Designing a minibinder for a Clostridium estertheticum helix-turn-helix transcriptional regulator

Target sequence: MNMKGMRKNVGLSQKEVGIMIGKSQVYISHIEKGKIDNIPIHILNKLSNVFHISIYEVLRILLETKTLDRIKFDESEVLKQIEYINNELMIFGSLGRVCSNIGIARSTIKKRFMEAGYTYNSALKRYCKNKT

Starting binder sequence: SADEERLREIVGKSPEAARLLKSLAKKIDKMPEKGKKEHFEALLEETIRRSGPEVDDLIDELFDIADQHGMDVVERKVKKVAAEQ

Predicted complex (target, then binder):
Amino acid sequence: MNMKGMRKNVGLSQKEVGIMIGKSQVYISHIEKGKIDNIPIHILNKLSNVFHISIYEVLRILLETKTLDRIKFDESEVLKQIEYINNELMIFGSLGRVCSNIGIARSTIKKRFMEAGYTYNSALKRYCKNKT
Amino acid sequence: SADEERLREIVGKSPEAARLLKSLAKKIDKMPEKGKKEHFEALLEETIRRSGPEVDDLIDELFDIADQHGMDVVERKVKKVAAEQ
């Protein structure tokens, strides 16, 4: 069962979980999507209490979600990967954060997208097609 | 330089970014010269993985400087701005 399923099992909204642990709804949404892996131990402990599971189960669920997200990303065609990265950049405003959320090295993305004719524009925070 | 001013702006807005910049300055000194860029980029990736969004602008700027100008420039500018903090 994933983190979203754990939340639904206790009958709580993302906002309600956020209130219980001192975080925003958006923060909870990002945890459930495996987009944050910098979760402090005290927050992990609060999540374990909210969901009535051990802190080790919280960690296991988070690690499994992140692995599945990377596999799904890598299985997509490169043009779809670029579209996904650009959409996530609109939300997070950080290429480093977006790459961390997926579990892929920024250097790997740079090489992969350059081979597809795309270069990162840091001022626009977007991968743009090369002009040729 | 424009890179230095952007670093100053980022650390001026975020105490966590300022603390991280000082820590990175010390860690760069300990990195082996061979493969320094790869070691630094791995450190940036580990750092953002462990941290909340307050470090994102700093990490992204450091990646950009390394990509555009190389590690000699990163080291010089990181140390200069860190010393001002």
């Amino acid at each position: 069962m994933n983190m979203k399923g754990m939340r639904k099992n206790v009958g709580l909204s993302q906002k309600e979980v956020g209130i219980m642990i001192g975080k925003s709804q958006v923060y909870i949404s990002h945890i459930e999507k495996g987009k944050i892996d910098n979760i402090p131990i005290h927050i992990l402990n609060k999540l374990s209490n909210v969901f009535h599971i051990s802190i080790y189960e919280v960690l296991r669920i988070l690690l499994e979600t992140k692995t599945l997200d990377r596999i799904k990303f890598d299985e997509s065609e490169v043009l779809k990967q670029i579209e996904y990265i650009n959409n996530e950049l609109m939300i997070f405003g950080s290429l480093g954060r977006v790459c961390s959320n997926i579990g892929i090295a920024r250097s790997t993305i740079k090489k992969r997208f350059m081979e597809a004719g795309y270069t990162y524009n840091s001022a626009l925070k977007r991968y743009c097609k090369n002009k040729t | 330089s424009a890179d230095e001013e952007r670093l100053r702006e980022i650390v001026g807005k975020s105490p966590e970014a300022a603390r991280l910049l000082k820590s990175l300055a010390k860690k760069i000194d300990k990195m082996p010269e061979k493969g320094k860029k790869e070691h630094f980029e791995a450190l940036l990736e580990e750092t953002i993985r462990r941290s909340g969004p307050e470090v994102d602008d700093l990490i992204d700027e450091l990646f950009d400087i390394a990509d555009q100008h190389g590690m000699d420039v990163v080291e010089r500018k990181v140390k200069k701005v860190a010393a001002e903090q």

The site centres on the target's G93 to R97, S100, A105 to S107 and K110, with Y120 and S122 nearby. It is a largely helical surface of small residues and positive side chains, faced by the binder's third and fourth helices and the loop between them. Every structure here is computed, and the effect of each substitution is inferred from the modelled interface rather than measured.

Problem. Trial 1 makes D57A, F63W and Q68E in the binder's fourth helix. F63 packs against target R106, while D57 and Q68 only graze target K125 and S122. If built, would this variant beat the starting design at binding?

Solution. Most likely, yes, and it becomes the running best. W63 covers target G96 as well as R106, while A57 and E68 make no steady contact. The larger ring plausibly fills space beside the glycine, though its contribution is not isolated.

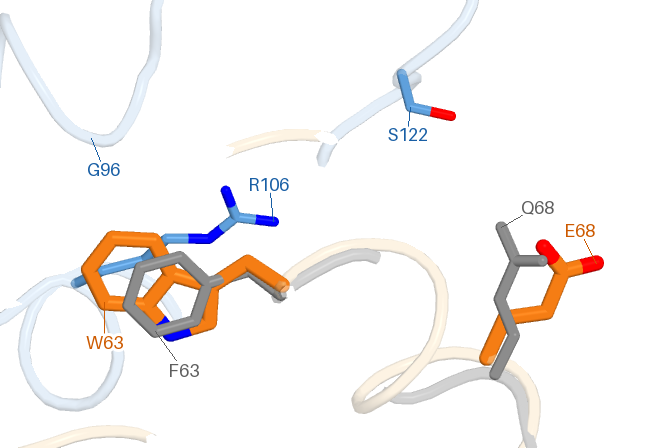
F63W and Q68E near target G96, R106 and S122, with old side chains gray, new ones orange and target residues blue. These views use one predicted model apiece and draw its polar contacts as dashes; the discussion ignores those that don't recur across predictions.

Problem. Trial 2 tries E45K in the third helix and P53L at the start of the fourth. E45 rests on target A105, and P53 brushes target R97. Does the pair cost any predicted binding?

Solution. Yes, a great deal, and the model cannot place the binder confidently. Lysine may be repelled by this positive surface, or losing proline may disturb the helix's start.

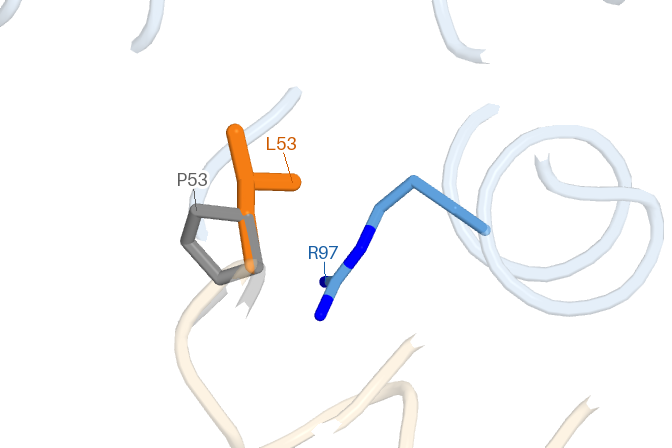
P53L beside target R97, overlaid on the earlier pose.

Problem. Trial 3 makes V55D and D56E in the fourth helix. V55 skims target R97, while D56 packs on target S94 and R97 and forms a salt bridge with that arginine. Is predicted binding worse or better?

Solution. Far worse. E56 keeps those contacts and D55 has no steady partner, but binder G52 loses its backbone hydrogen bond to R97. A longer acid or a newly charged neighbour may unsettle the loop.

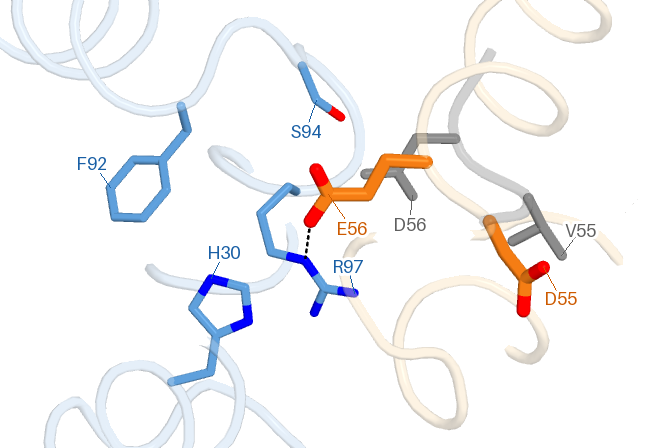
D56E and V55D with target H30, F92, S94 and R97.

Problem. Trial 4 pairs E45K with R50Q, both in the third helix. E45 lies against target A105, and R50 makes a backbone hydrogen bond to target N38. Would we expect this variant to bind less well than the running best?

Solution. Yes, less well. K45 loses A105, Q50 scarcely reaches N38, and binder R49 leaves target D37, although binder D60 gains a hydrogen bond to target L95's backbone. Both E45K variants fall short, suggesting that positive charge is unwelcome here.

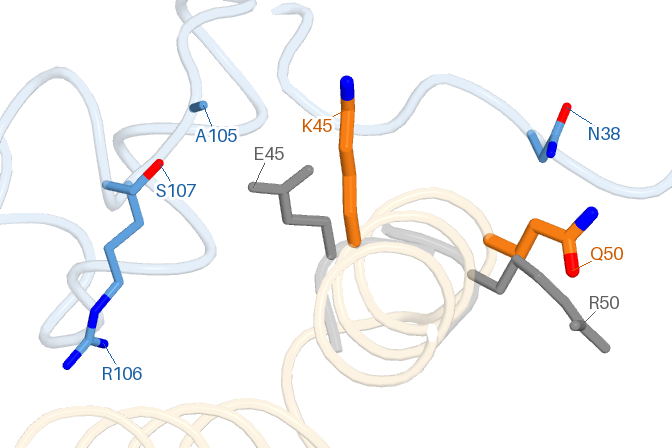
E45K and R50Q with target N38, A105, R106 and S107.

Problem. Trial 5 combines M31F, E45D and V78I. E45 touches target A105, while M31 in a loop and V78 in the fifth helix have no steady target contact. If built, would this beat the running best?

Solution. Probably not; they are predicted to be about even, so nothing carries forward. D45 still packs on A105, and F31 and I78 stay off the target. Binder D60 loses its salt bridge to target R106 without evident cost.

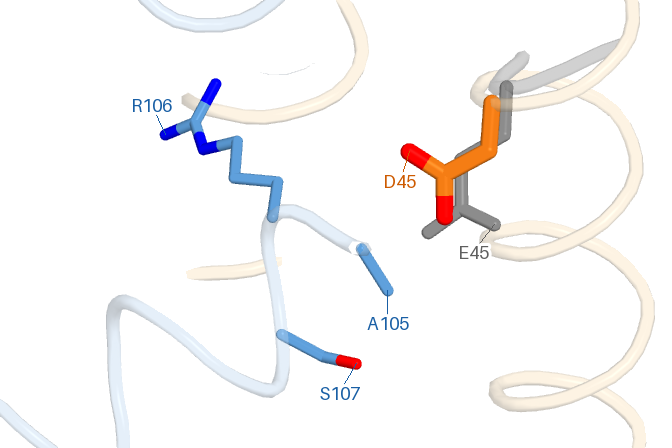
E45D beside target A105, R106 and S107.

Problem. Trial 6 puts D56Y and D64Y in the fourth helix, where the aspartates pair with target R97 and R106 respectively. Does this cost anything in modelled binding?

Solution. Yes, heavily, and no reliable pose emerges. Tyrosines add bulk and cannot form salt bridges, which probably leaves the arginines less well matched.

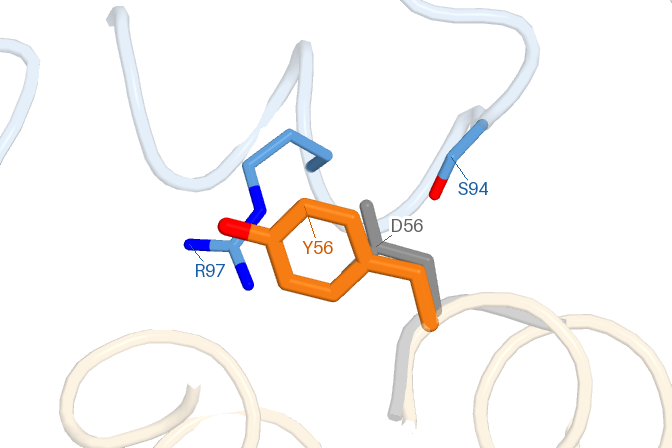
D56Y near target S94 and R97, overlaid on the earlier pose.

Problem. Trial 7 joins E45D to G52P. E45 packs on target A105, and G52, in the connecting loop, hydrogen-bonds to target R97 through its backbone. Is predicted binding worse or better?

Solution. Better, and both substitutions enter the running best. D45 and P52 preserve those contacts. Binder W63 trades target G96 for S107, binder R49 leaves target D37, and binder D67 loses a salt bridge to target R106. The contacts do not explain the gain, but proline may stiffen the loop in a useful shape.

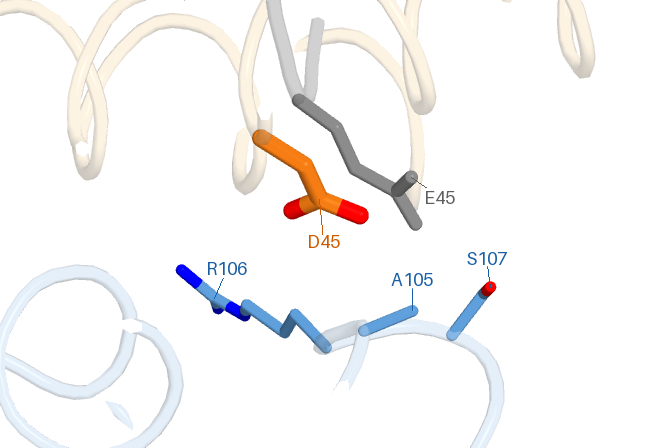
E45D with target A105, R106 and S107.

Problem. Trial 8 makes K27E in the second helix and V78I in the fifth. Neither old residue steadily touches the target. Would we expect weaker binding than with the running best?

Solution. No, about the same, and the running best stays. The new side chains also lie off the interface, which probably explains why even a charge reversal matters little.

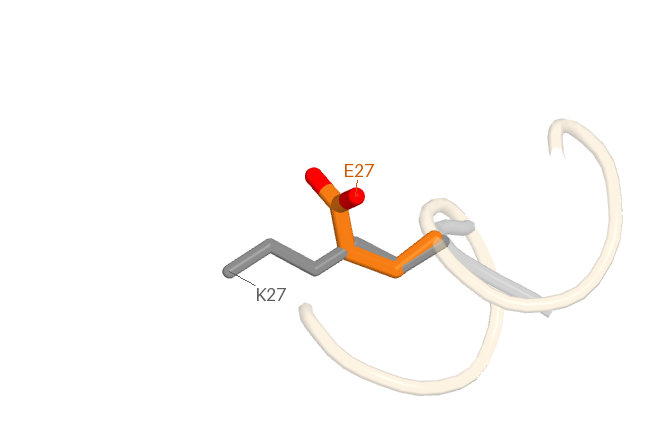
K27E, with the old binder overlaid on the new pose and no target residue close enough to draw.

Problem. Trial 9 brings E41D, S51G and D56Q. E41, in the third helix, grazes target S107. Loop residue S51 makes a backbone hydrogen bond to target R97, and D56 pairs with the same arginine. If built, would this beat the running best?

Solution. Probably not; it is predicted to fall far short, with no dependable pose. Glutamine removes the charge facing R97, and glycine may loosen the loop that holds it.

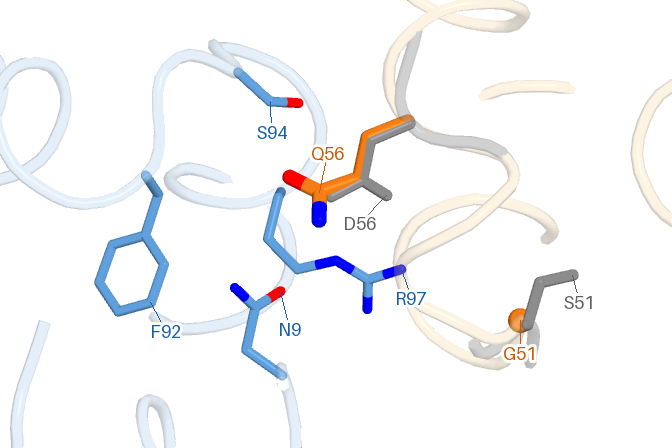
D56Q and S51G near target N9, F92, S94 and R97, overlaid on the earlier pose.

Problem. Trial 10 makes P53H and W63D. At this point P53 packs on target N9, and W63 on target R106 and S107. Does the pair cost any predicted binding?

Solution. Yes, binding is lost in the model, and the pose shifts. H53 packs on and hydrogen-bonds to target R97, and D63 forms salt bridges with target R106 and K110. Binder E41 and D45 gain salt bridges too, but D60 and D64 lose theirs to R106. New charge pairs apparently cannot replace the ring's packing, the proline's rigidity, or both.

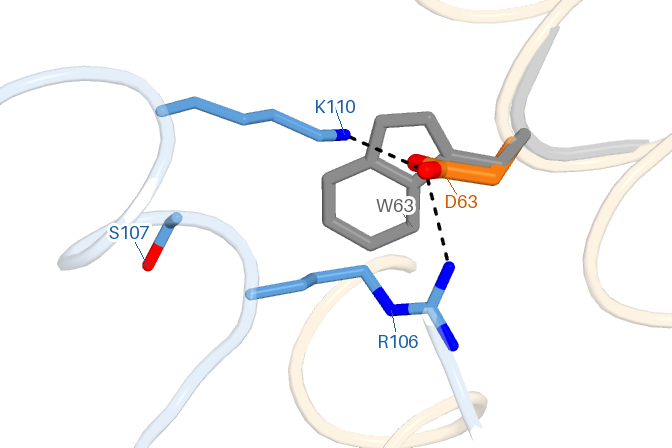
W63D with target R106, S107 and K110.

Problem. Trial 11 tries D45T and D60S. D45 sits on target A105. D60, in the fourth helix, hydrogen-bonds to target S94 and the G96 backbone, and pairs with target R106. Is modelled binding worse or better?

Solution. Much worse, with the binder's placement uncertain. Two negative charges disappear, and serine may be too short to span the partners of D60.

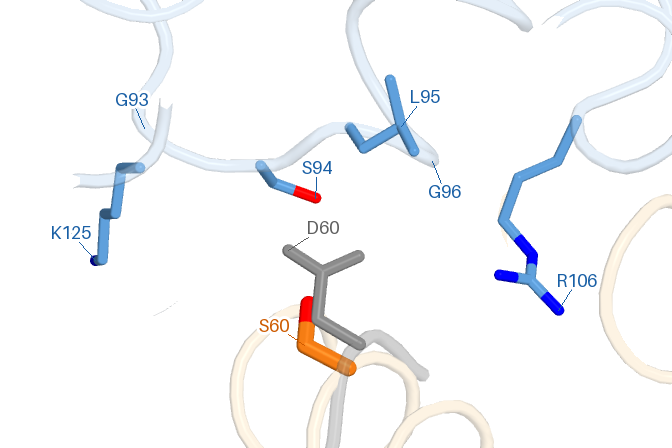
D60S among target G93 to G96, R106 and K125.

Problem. Trial 12 makes D45I and D60N, again replacing the residues that meet target A105 and target S94, G96 and R106. Would we expect this variant to bind less well?

Solution. Yes, far less well, and again no pose is trustworthy. Asparagine has nearly aspartate's shape, so charge may be what counts at 60. But both trials also put a neutral, branched residue at 45, which could be responsible.

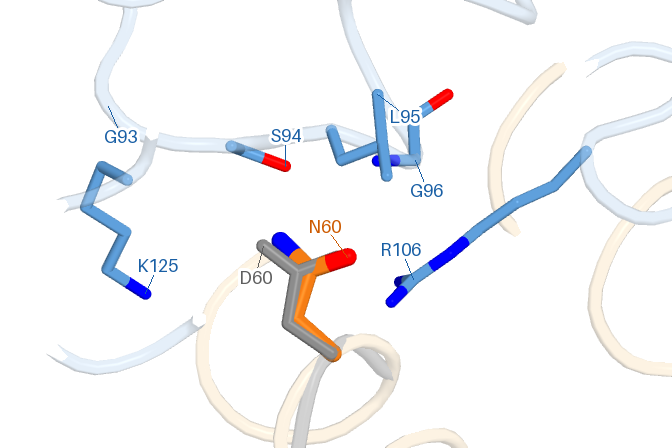
D60N near target G93 to G96, R106 and K125, overlaid on the earlier pose.

Problem. Trial 13 combines E41D with K77V. E41 brushes target S107, and K77, in the fifth helix, has no steady contact. If built, would this beat the running best?

Solution. Most likely, yes, and both are carried forward. D41 still only brushes S107, and V77 stays clear. Elsewhere, binder D45 gains a hydrogen bond to target R106's backbone, D67 replaces D60 as that arginine's charge partner, and W63 returns from target S107 to G96. Binder K37 also no longer sits near the like charge of target K110. The benefit seems indirect, and neither substitution can be credited alone.

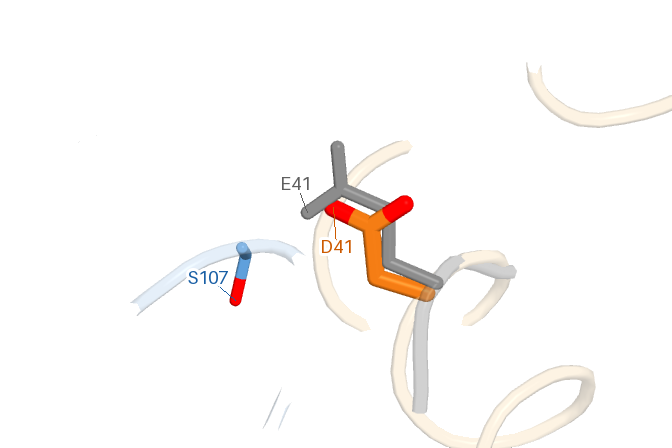
E41D beside target S107, with the old binder overlaid on the new pose.

Problem. Trial 14 makes I48Y, R49Y and R50T at the end of the third helix. I48 packs on target G96 and R97 and makes a backbone hydrogen bond to R97. R49 now grazes target S100, and R50 has no steady partner. Does this cost any predicted binding?

Solution. Yes, a large amount, and the model settles on no convincing pose. Tyrosine may not fit the space isoleucine occupies, though its neighbours change too.

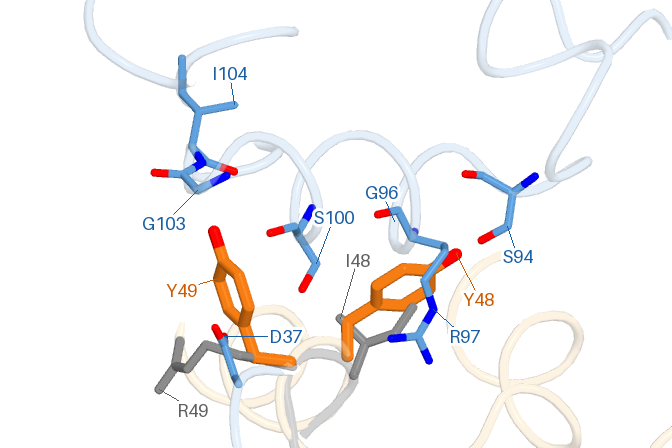
I48Y and R49Y near target D37, G96, R97 and S100, overlaid on the earlier pose.

Problem. Trial 15 makes D56N, D60E and D64E along the fourth helix. D56 pairs with target R97, D60 hydrogen-bonds to target S94 and G96, and D64 now only skims target R106, Y120 and S122. Is predicted binding worse or better?

Solution. Far worse, with no secure pose. Each change looks conservative, but N56 lacks the charge for a salt bridge, and E60 may overshoot its hydrogen-bond partners.

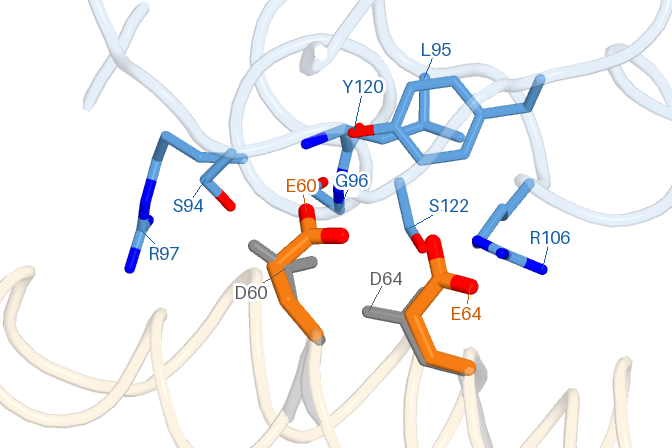
D60E and D64E near target S94, G96, R106 and S122, overlaid on the earlier pose.

Problem. Trial 16 tries I48V, P53R and W63F. I48 and W63 both pack on target G96, as well as target R97 and R106 respectively, and P53 grazes R97. Would we expect weaker binding than with the running best?

Solution. Yes, weaker. V48 keeps R97 and reaches target S100, and F63 keeps R106, but neither covers G96. R53 packs on target F92 and hydrogen-bonds to its backbone, yet brings positive charge close to R97. Lost packing and repulsion plausibly outweigh the additions, which include binder D64 pairing with R106.

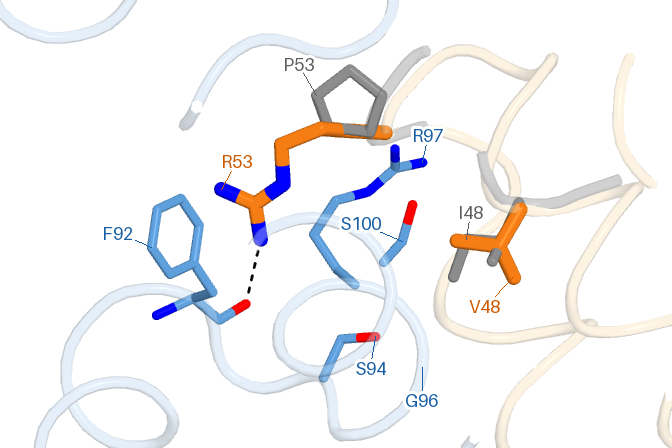
I48V and P53R with target F92, S94, G96, R97 and S100.

Problem. Trial 17 makes P53T and D64F. P53 lightly touches target R97, and D64 lightly touches target R106, Y120 and S122. If built, would this beat the running best?

Solution. Probably not; the prediction puts it far behind. T53 still grazes R97 and F64 packs on S122, while binder D45 loses its hydrogen bond to R106's backbone. These modest changes hardly explain the drop, so proline's rigidity or the negative charge at 64 may matter.

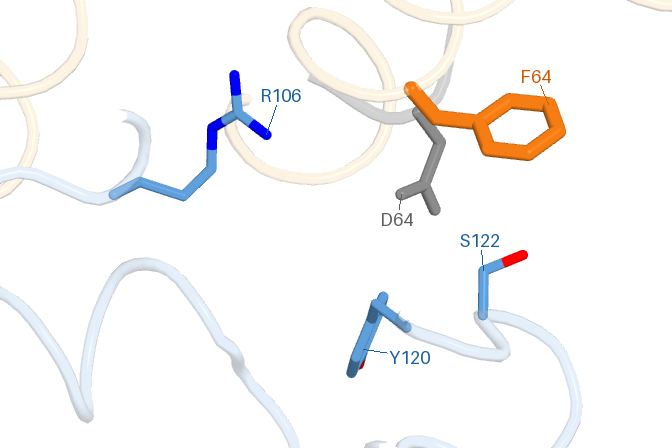
D64F with target R106, Y120 and S122.

Problem. Trial 18 pairs I48L with D67F. I48 lies against target G96 and R97, and D67, in the fourth helix, forms salt bridges with target R106 and K110. Does this cost anything in modelled binding?

Solution. Yes, a great deal, and the pose becomes uncertain. Phenylalanine cannot keep those salt bridges, and leucine's different branching may fit poorly.

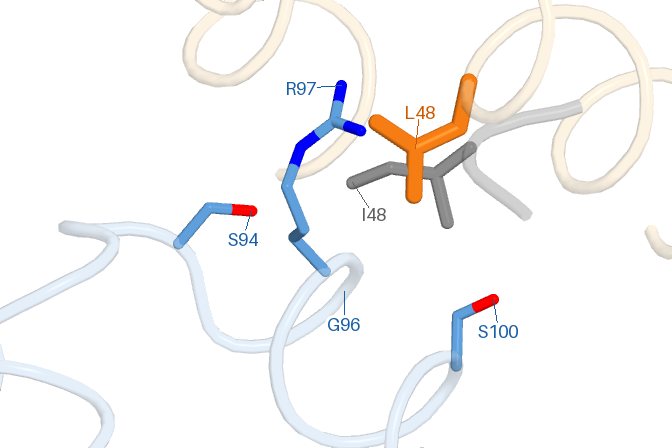
I48L near target S94, G96, R97 and S100, overlaid on the earlier pose.

The best design overall comes from trial 13 and carries E41D, E45D, G52P, D57A, F63W, Q68E and K77V. It is predicted to bind far better than the start, with a confidently modelled interface.

Final binder sequence: SADEERLREIVGKSPEAARLLKSLAKKIDKMPEKGKKEHFDALLDETIRRSPPEVDALIDELWDIADEHGMDVVERVVKKVAAEQ

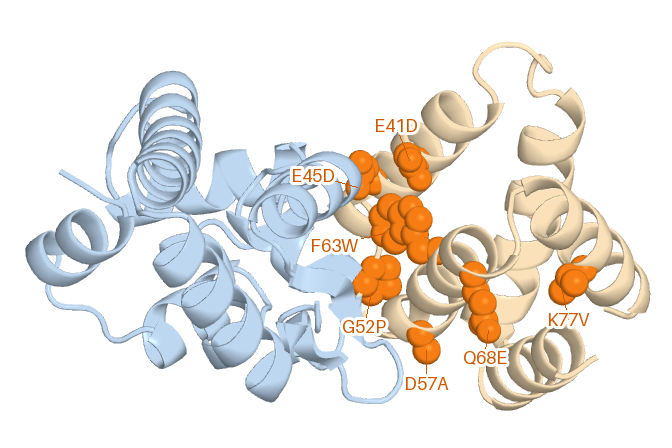
The final complex, with the target pale blue, the binder pale orange and side chains that differ from the start as orange spheres.

What does this target want? The predictions favor short acids facing its positive, polar surface: binder D56 at target R97, D60 at target S94 and the G96 backbone, D67 at target R106 and K110, and D45 at target A105 and the R106 backbone. They favor binder I48 and W63 packing over target G96 and the adjacent arginines, with the backbones of binder I48, S51 and P52 holding target R97.

They disfavor lysine at binder position 45, neutral or longer residues at 56 and 60, aromatics at 64 and 67, smaller residues at 63, and replacing I48 or P53. Since every trial changes several residues, these are patterns across variants rather than isolated effects.